Mutating an antibody Fv against a DUF3263 domain-containing protein from Microbacterium

Target sequence: MAELKAPALLDFEARWGHHTGAKELAIMDDLDMRPARYYQLLTRAARSLDGIAHDPMTCRRVRDETATAA

Starting Fv, numbered sequentially along each chain: VH: QVQLQQPGAELVKPGASVKLSCKASGYDFLDSSMNWVKQRPGQGLEWIGNIFPLLNVINYNERFKSKATLTVDTSSSTAYMQLSSLTSDDSAVYYCARLVVKDKNSVYWGQGTLVTVSA VL: EIVMTQAAPSVPVTPGESVSISCRSSKSVVYSKGKNALYWFLQRPGQSPQLLIYRASNRASGVPDRFSGSGSGTAFTLRISRVEAEDVGVYYCLQNPEATATFGAGTKLELK

Modelled complex:
């Protein structure tokens, strides 16, 4: 059972944006998860109905960034 | 156990380029940024930049943007740094390091590669 | 870019003494409420750097409790109580609260 849900992941992404050392630290320290796990969950959240209903603009940015970076 | 494996030395000529390698093992290579650090003989540590392999996001120290190019090969879990237009100022030990720390066992340094630039 | 200043380039010490090494940043290194992206490393002669303190005040694995870190924001201190011969080397602070990281110039601990 995942501890964080799409709204919380998207709120964190909206605050932190661009991946930096500080974001890496915040993911591990504030969310208690590995960065790779965070981005896996974030990618799912950005495509979910709950995520899009919560923060459609952050979801769009995440979908755009994962499509071009992948 | 985490290991960052670097070649011990590179002897290169002024004006040439060199590509330094850092092979990672013992952790998920995609999961944390790889950092590069320069240390000239008798001098302090200088952060060059890092690369986050999962997203291929690169951050450079402004002083090294025209000198260093960071890449990764995710299939071999290897980070690379290319140094261009070498001069004697580039003679140094270059470390790769995993520096982002969640807990007390998450920081690891390579052994360093001694680059000697001589005519 | 955040500039990291270690005002003392060297500190002579007699074994058994306690010493403090300072590090100041030109900008806050807070990355989250109450959390500082500030690290201390020791580099012994001929060796790679070794992590001593992470997030300003937490000791790394295997680091004796005579090492302690304190401070927040822009001013930080590494304290070494009862210095031993093995503690000689250069101590670096490192900040990483933004896209780039910066080391201080180092403070060399020398036996007297």
């Amino acid at each position: 059972m995942a501890e964080l849900k799409a709204p919380a992941l998207l709120d964190f992404e909206a605050r932190w944006g661009h991946h930096t050392g500080a974001k890496e630290l915040a993911i591990m320290d504030d969310l208690d998860m590995r960065p790779a796990r965070y981005y896996q969950l974030l990618t799912r959240a950005a495509r979910s109905l709950d995520g899009i209903a919560h923060d459609p603009m952050t979801c769009r940015r995440v979908r755009d960034e994962t499509a071009t970076a992948a | 156990q985490v290991q960052l494996q670097q070649p011990g030395a590179e002897l290169v000529k002024p004006g040439a380029s060199v590509k330094l390698s850092c092979k990672a093992s013992g952790y998920d290579f995609l999961d944390s940024s790889m950092n590069w650090v320069k240390q000239r003989p008798g001098q302090g540590l200088e952060w060059i930049g890092n690369i986050f392999p999962l997203l291929n996001v690169i951050n450079y120290n402004e002083r090294f943007k025209s000198k260093a190019t960071l890449t990764v090969d995710t299939s071999s879990s290897t980070a690379y740094m290319q140094l261009s237009s070498l001069t004697s100022d580039d003679s140094a030990v270059y470390y790769c390091a995993r520096l982002v720390v969640k807990d007390k066992n998450s920081v690891y340094w390579g052994q360093g590669t001694l680059v000697t630039v001589s005519a | 870019e955040i500039v990291m200043t270690q005002a003392a380039p060297s500190v002579p010490v007699t074994p058994g003494e306690s010493v403090s090494i300072s590090c100041r940043s030109s900008k806050s290194v807070v990355y989250s409420k109450g959390k500082n992206a500030l690290y201390w490393f020791l580099q012994r002669p001929g060796q790679s750097p070794q992590l001593l303190i992470y997030r300003a005040s937490n000791r790394a694995s295997g680091v004796p409790d005579r090492f302690s870190g304190s401070g927040s924001g822009t001013a930080f201190t590494l304290r070494i109580s009862r210095v031993e011969a093995e503690d000689v080397g250069v101590y670096y602070c490192l900040q990483n609260p933004e896209a780039t990281a910066t080391f201080g110039a180092g403070t060399k601990l020398e036996l007297k």

Every structure here, and every gain, loss or tie in binding, is a computational estimate rather than a measurement.

Step 1. Heavy S33→G/V100→I was applied to the starting Fv, the first working design. S33, in CDR-H1, hydrogen-bonded to target E24 through side chain and backbone; V100, in CDR-H3, lay against target E24, L25 and M28. The mutant was predicted to engage the target less tightly, and was dropped. Isoleucine exchanged target M28 for G21, while glycine lost both hydrogen bonds, a plausible cost although the mutations were not separated.

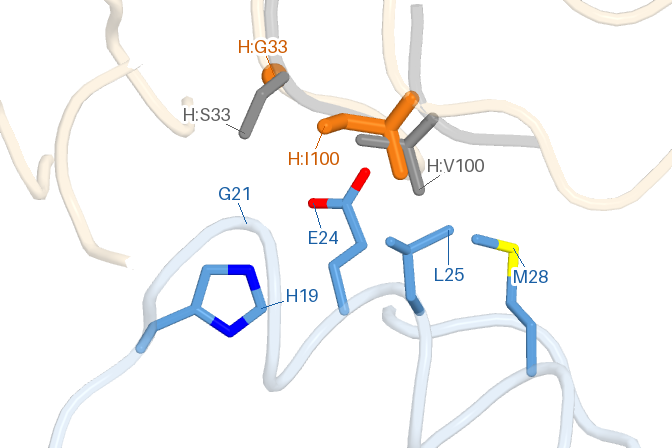
Heavy S33→G/V100→I near target E24, L25 and M28, with old side chains gray, new ones orange and target residues blue, as in all close-ups. These views use one predicted model apiece and draw its polar contacts as dashes; only those that persist from model to model count as bonds in the text.

Step 2. Heavy F52→H altered a CDR-H2 ring that touched target H19, E24, P35 and Y39. This form performed far worse than the working design in the prediction. Histidine kept only H19, and heavy S33 lost its bonds to target E24. A smaller, more polar ring probably filled this site poorly.

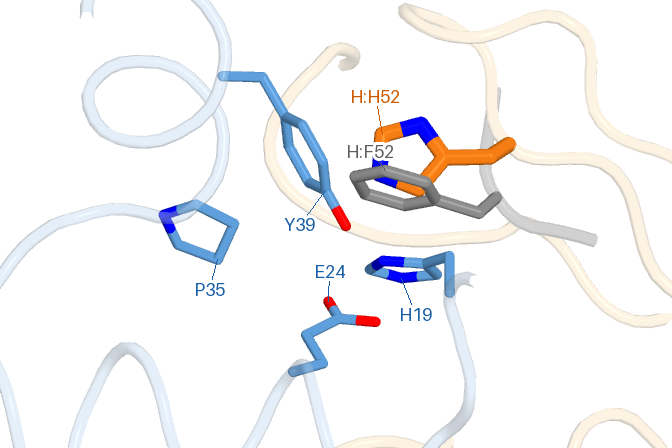
Heavy F52→H with target H19, E24, P35 and Y39.

Step 3. Light S32→M replaced a CDR-L1 serine hydrogen-bonded to target D30. Predicted binding was reduced. Methionine reached target W16, A26 and D30, but the added packing apparently did not repay the loss of a hydroxyl beside a carboxylate.

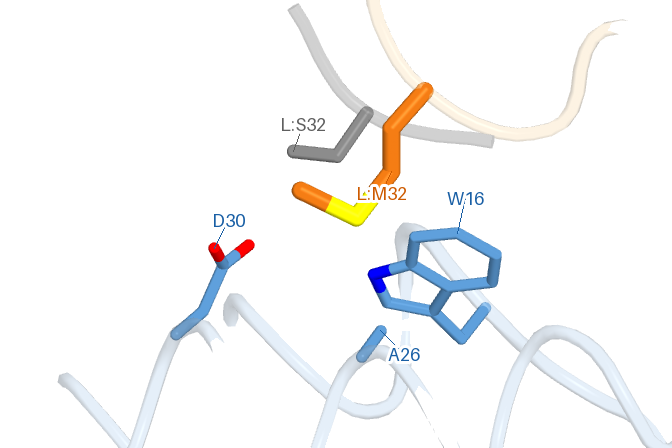
Light S32→M with target W16, A26 and D30.

Step 4. Heavy N59→K/light P97→T changed two peripheral residues: N59, in CDR-H2, grazed target H18 and H19, and P97, in CDR-L3, grazed target A22. The mutant was expected to bind less tightly than the working design. Both replacements remained marginal, so the contacts did not explain the loss.

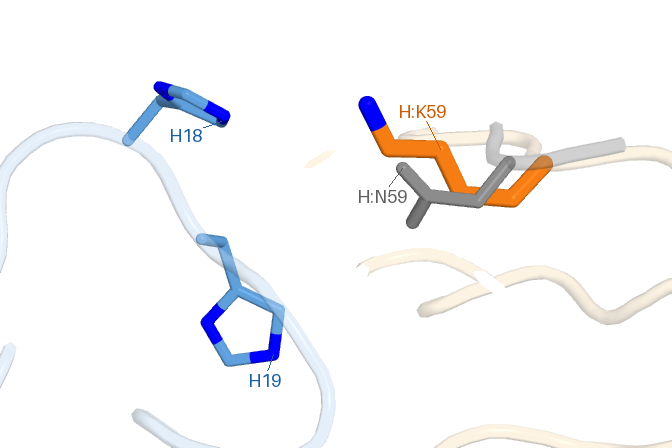
Heavy N59→K beside target H18 and H19.

Step 5. Heavy V100→I/light N96→I paired the valine on target E24, L25 and M28 with a CDR-L3 asparagine that only skirted target G21 and A22. This form was computed to perform better, and became the working design. Both isoleucines packed against target G21, heavy I100 also kept L25, and heavy K102 gained a hydrogen bond to the target M28 backbone. Glycine leaves a helix surface exposed, which nonpolar side chains may cover well, though neither mutation was tested alone.

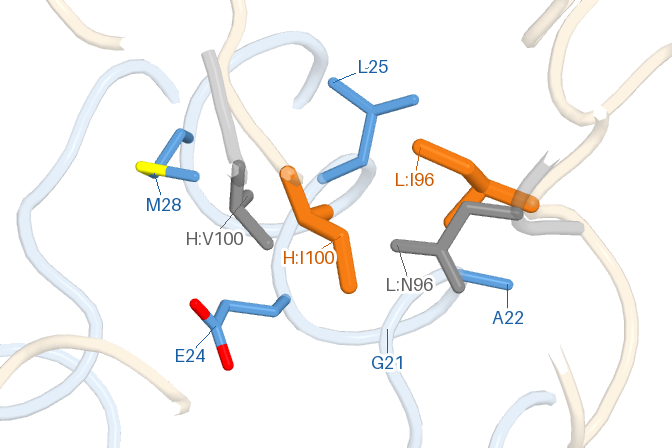
Heavy V100→I/light N96→I around target G21, A22, E24, L25 and M28.

Step 6. Heavy L54→E/L55→Y replaced two CDR-H2 leucines resting on target Y39, with L54 also on A36. Modelled binding was greatly reduced. Tyrosine kept Y39 and reached target E65 and T66, but glutamate made only glancing contact. A charge probably suited the nonpolar patch poorly, although the tyrosine may have shared the blame.

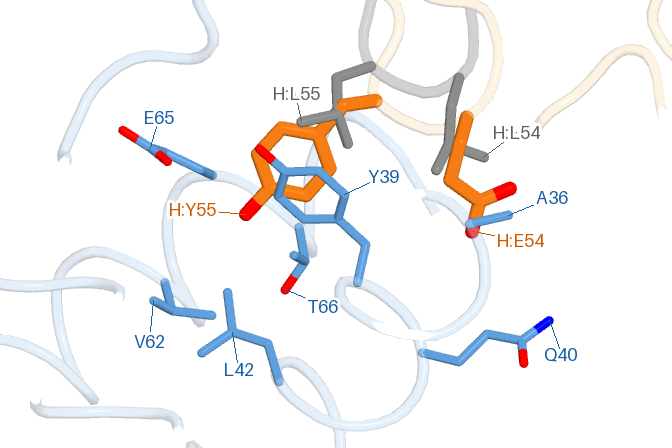
Heavy L54→E/L55→Y near target A36, Y39, E65 and T66.

Step 7. Heavy S33→G, now alone, removed the hydroxyl of the serine doubly bonded to target E24. The mutant was predicted to hold the target less tightly than the working design. Both hydrogen bonds disappeared, even the backbone one, suggesting that the side chain also helped position the loop.

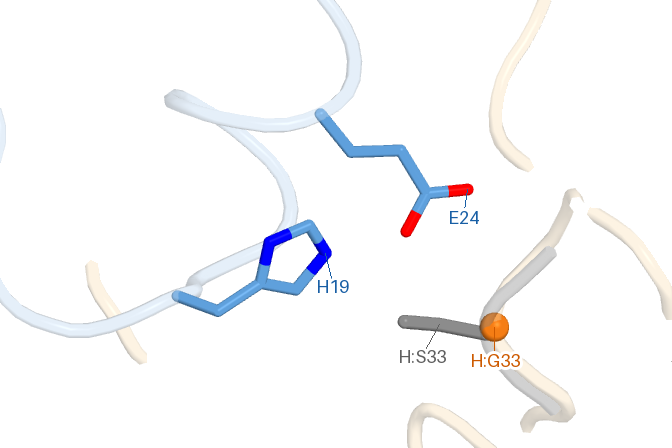
Heavy S33→G with target H19 and E24.

Step 8. Heavy F52→L/heavy L54→Q/light Y31→S changed three contacts. F52 touched target H19, P35 and Y39, and L54 touched A36 and Y39; Y31, in CDR-L1, lay on target L25, A26 and D29 and hydrogen-bonded to D29. This form performed far worse in the calculation. Leucine lost P35, glutamine lost Y39, serine scarcely reached D29, and light K35 lost its salt bridges to target D29 and D30. Thinner nonpolar packing was a likely contributor.

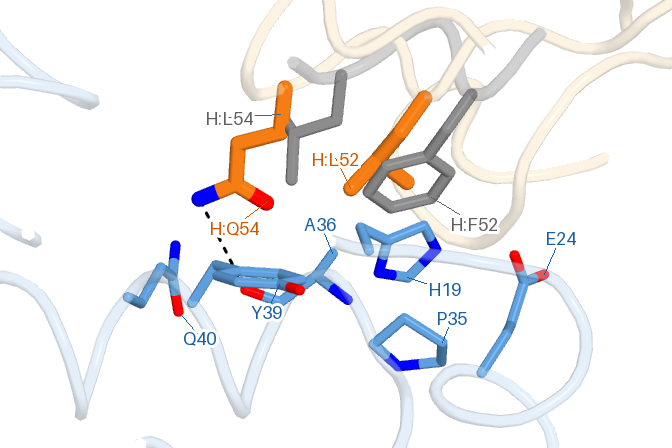
Heavy F52→L/L54→Q near target H19, P35, A36 and Y39.

Step 9. Heavy L54→M exchanged the leucine on target A36 and Y39 for a more flexible side chain. Predicted binding was roughly maintained, and the working design kept leucine. Methionine preserved both contacts, suggesting that nonpolar character mattered more here than exact shape.

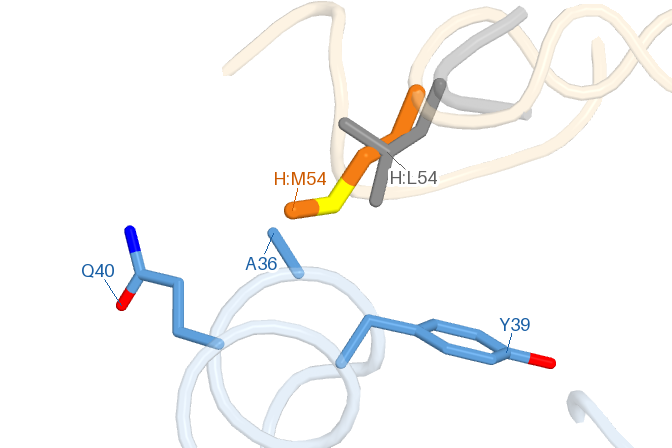
Heavy L54→M with target A36, Y39 and Q40.

Step 10. Heavy S33→N/heavy N50→F/light Y31→R altered the serine bonded to target E24, a CDR-H2 asparagine grazing target G21, and the tyrosine on target L25, A26 and D29. The mutant was predicted to engage the target much less tightly. Yet asparagine bonded to target H19 and E24, phenylalanine met T20, and arginine formed a salt bridge with D29. Heavy N59 lost hydrogen bonds it had acquired with target H18 and H19, so added bulk may have disturbed the fit along that loop.

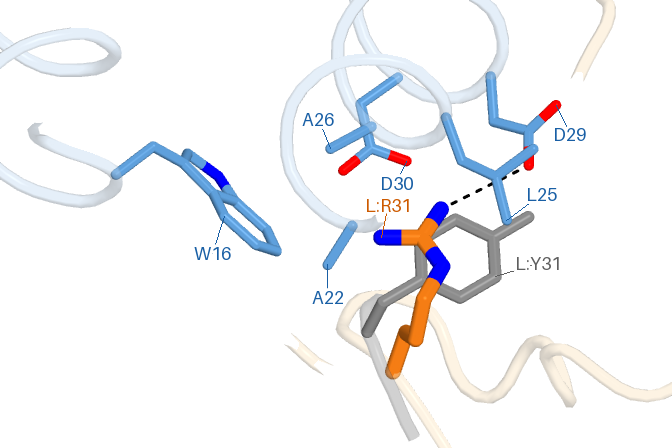
Light Y31→R near target L25, A26 and D29.

Step 11. Light P97→S replaced the proline at the fringe of target A22. This form was modelled as performing better, and was adopted as the working design. Serine itself hardly touched A22, but light I96 gained target L25 and light A99 gained target T20. The loop may have settled more closely; since threonine accompanied a loss in step 4, removing proline was not necessarily enough.

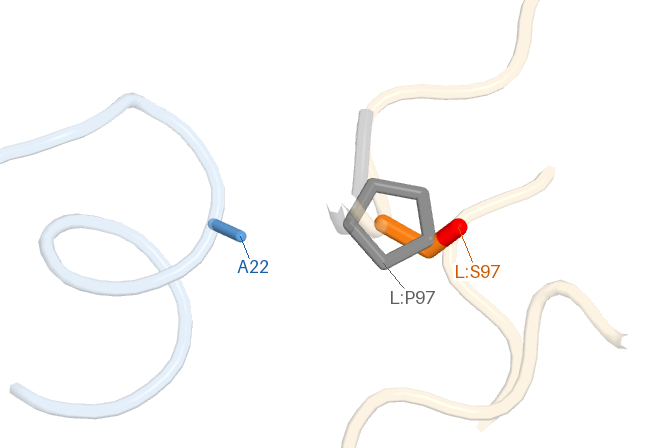
Light P97→S beside target A22.

Step 12. Heavy F52→S/heavy K102→W/light K35→D removed the ring on target H19, E24, P35 and Y39 along with two lysines. K102, in CDR-H3, contacted target M28 and D29 and formed a salt bridge with D32; K35, in CDR-L1, paired with target D29 and D30. Computed binding was sharply reduced. Serine barely reached H19, tryptophan packed on target M28, M33 and R34 without the salt bridge, and aspartate faced the like charge of target D29. Any of these could have hurt.

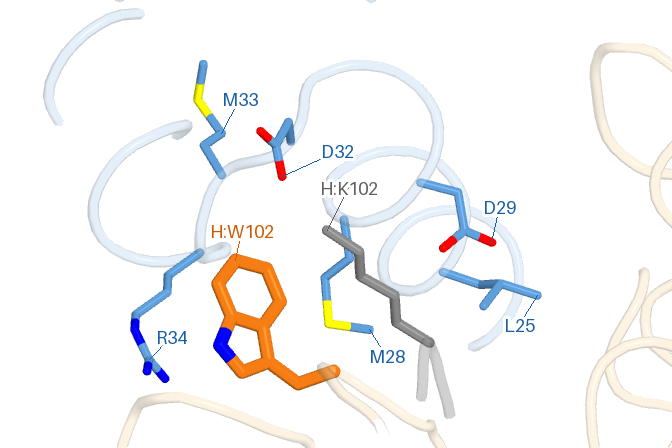
Heavy K102→W near target M28, D32, M33 and R34.

Step 13. Heavy D31→Y/L55→F replaced the leucine on target Y39 and a CDR-H1 aspartate that formed a salt bridge with target R34 and a hydrogen bond to the A36 backbone. The mutant was expected to bind far less tightly than the working design. Tyrosine covered target P35, A36 and Y39, and phenylalanine extended to target E65, T66 and A69. The aspartate's polar bonds vanished, however, and heavy F52 and L54 lost contacts, perhaps through crowding.

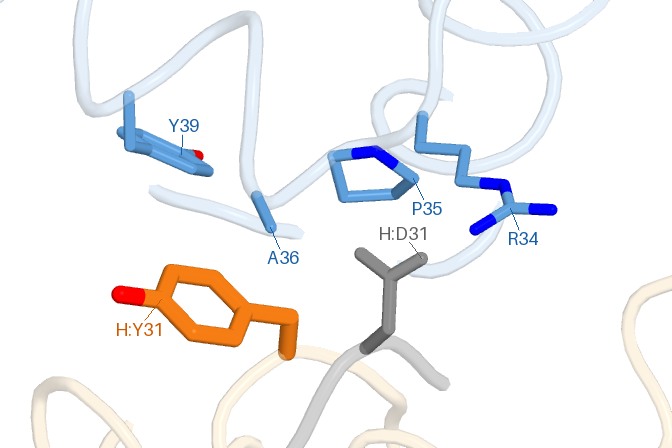
Heavy D31→Y with target R34, P35, A36 and Y39.

Step 14. Heavy N59→D/light Y31→S changed an asparagine that touched target T20 and bonded to the H19 backbone, plus the tyrosine on target L25, A26 and D29. This form was predicted to perform on a par with the working design, and was not kept. Aspartate made little contact, serine made no lasting contact, and light K35 lost both salt bridges. These interactions seemed dispensable, although new packing of light K33 on target D30 may have compensated. The loss in step 8 therefore more likely came from its heavy mutations.

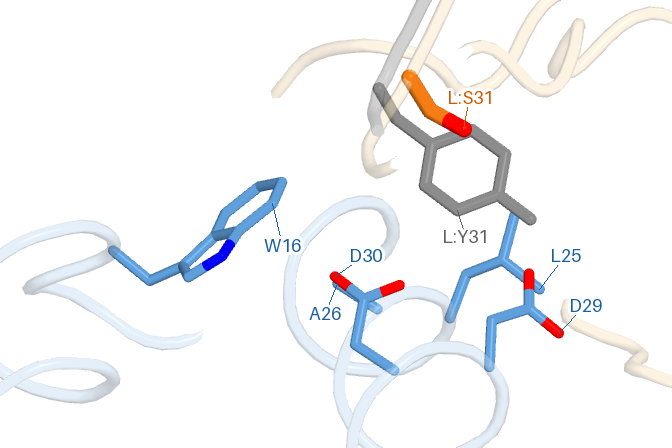
Light Y31→S near target L25, A26, D29 and D30.

Step 15. Heavy D31→L put a similarly sized nonpolar residue in place of the aspartate bonded to target R34 and A36. Predicted binding fell steeply. Leucine still lay against R34 but could form neither the salt bridge nor the hydrogen bond. With no other mutation present, this pointed to the carboxylate as an anchor.

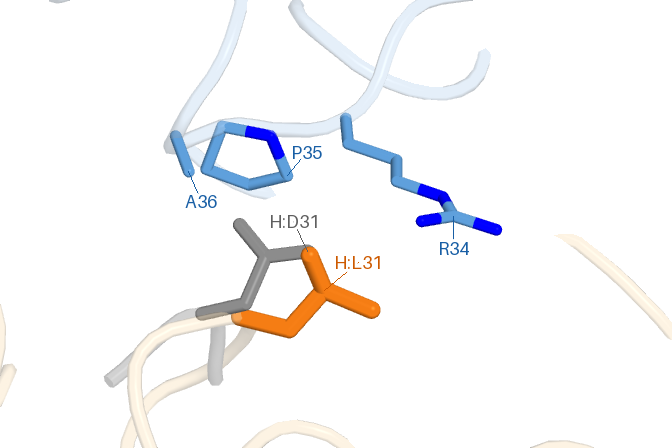
Heavy D31→L with target R34, P35 and A36.

Step 16. Heavy S33→T/heavy I100→V/light A101→E altered the serine bonded to target E24, the isoleucine on target G21, E24 and L25, and a CDR-L3 alanine with no persistent contact. The mutant was predicted to engage the target more tightly, and became the working design. Threonine kept both bonds to E24, the restored valine added M28 to isoleucine's contacts, and glutamate only brushed G21. A snugger fit along the helix was plausible, but no single mutation could be credited.

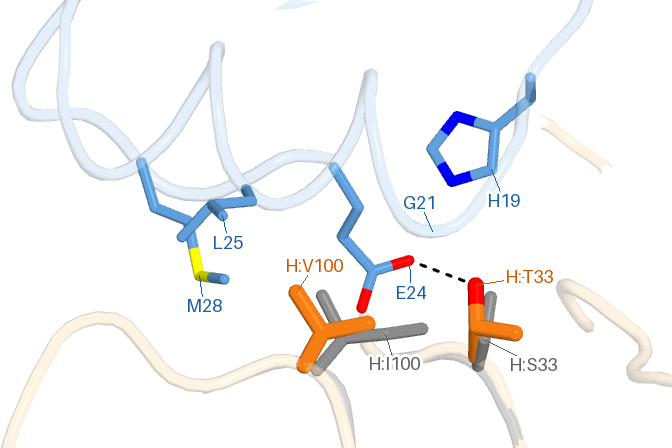
Heavy S33→T/I100→V near target G21, E24, L25 and M28.

Step 17. Light K35→F/Y39→M/E101→S changed the lysine paired with target D29 and D30, a CDR-L1 tyrosine grazing target L25, and the glutamate grazing target G21. This form was computed to perform far worse than the working design. Phenylalanine rested on D29 without salt bridges, while methionine and serine had no stable contact. Those bridges had been lost harmlessly in step 14, so a ring against the acidic patch, or lost support from the other two residues, may have mattered more.

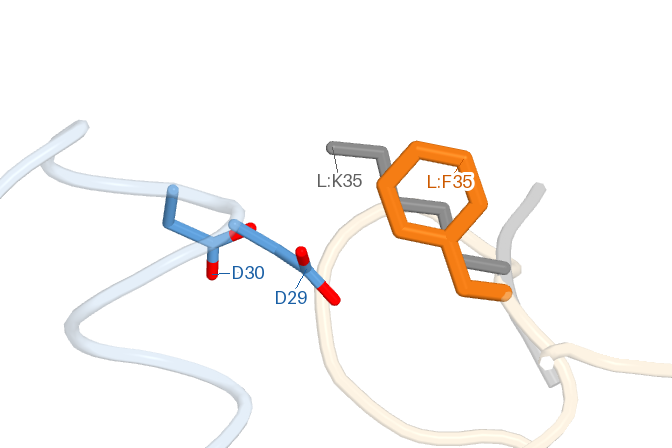
Light K35→F beside target D29 and D30.

Step 18. Light Y31→L replaced the tyrosine that covered target L25, A26 and D29 and hydrogen-bonded to D29. Modelled binding was about maintained, and tyrosine was retained. Leucine touched only L25, light K35 again lost its salt bridges, and light K33 again met target D30. As in step 14, the ring appeared replaceable.

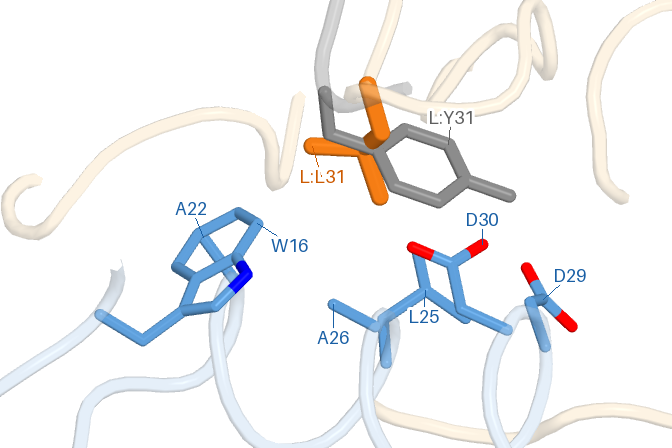
Light Y31→L near target L25, A26 and D29.

The best design overall came from step 16 and carried heavy S33→T with light N96→I/P97→S/A101→E. It was predicted to bind far better than the starting Fv, with a confidently modelled interface.

Final Fv: VH: QVQLQQPGAELVKPGASVKLSCKASGYDFLDSTMNWVKQRPGQGLEWIGNIFPLLNVINYNERFKSKATLTVDTSSSTAYMQLSSLTSDDSAVYYCARLVVKDKNSVYWGQGTLVTVSA VL: EIVMTQAAPSVPVTPGESVSISCRSSKSVVYSKGKNALYWFLQRPGQSPQLLIYRASNRASGVPDRFSGSGSGTAFTLRISRVEAEDVGVYYCLQISEATETFGAGTKLELK

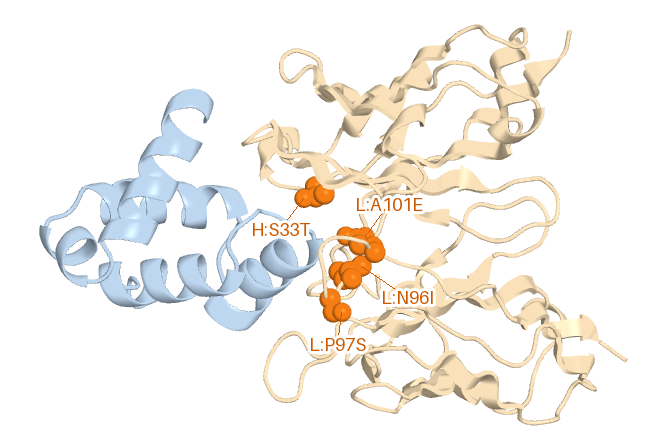
The whole final complex, with the target pale blue, the binder pale orange and side chains that differ from the start as orange spheres.

For this target, the predictions favored three heavy-chain anchors: aspartate at 31 for target R34 and the A36 backbone, a small hydroxyl side chain at 33 for target E24, and phenylalanine at 52 against target H19, P35 and Y39. Beside them, leucine or methionine suited heavy 54, and leucine was retained at heavy 55. Along the target helix from G21 to M28, the favored designs had valine or isoleucine at heavy 100, isoleucine at light 96 and serine at light 97. The acidic patch of target D29, D30 and D32 was met by serine at light 32, lysines at heavy 102 and light 35, and arginine at light 55, although the light K35 salt bridges and the light Y31 ring appeared dispensable.

The predictions argued against glycine at heavy 33, histidine at heavy 52, and trading a polar bond for bulk at heavy 31 or light 32. Less certainly, because these came only in combinations, they disfavored polar residues at heavy 54, aromatics at heavy 55, and acidic or aromatic replacements for the lysines facing the acidic patch.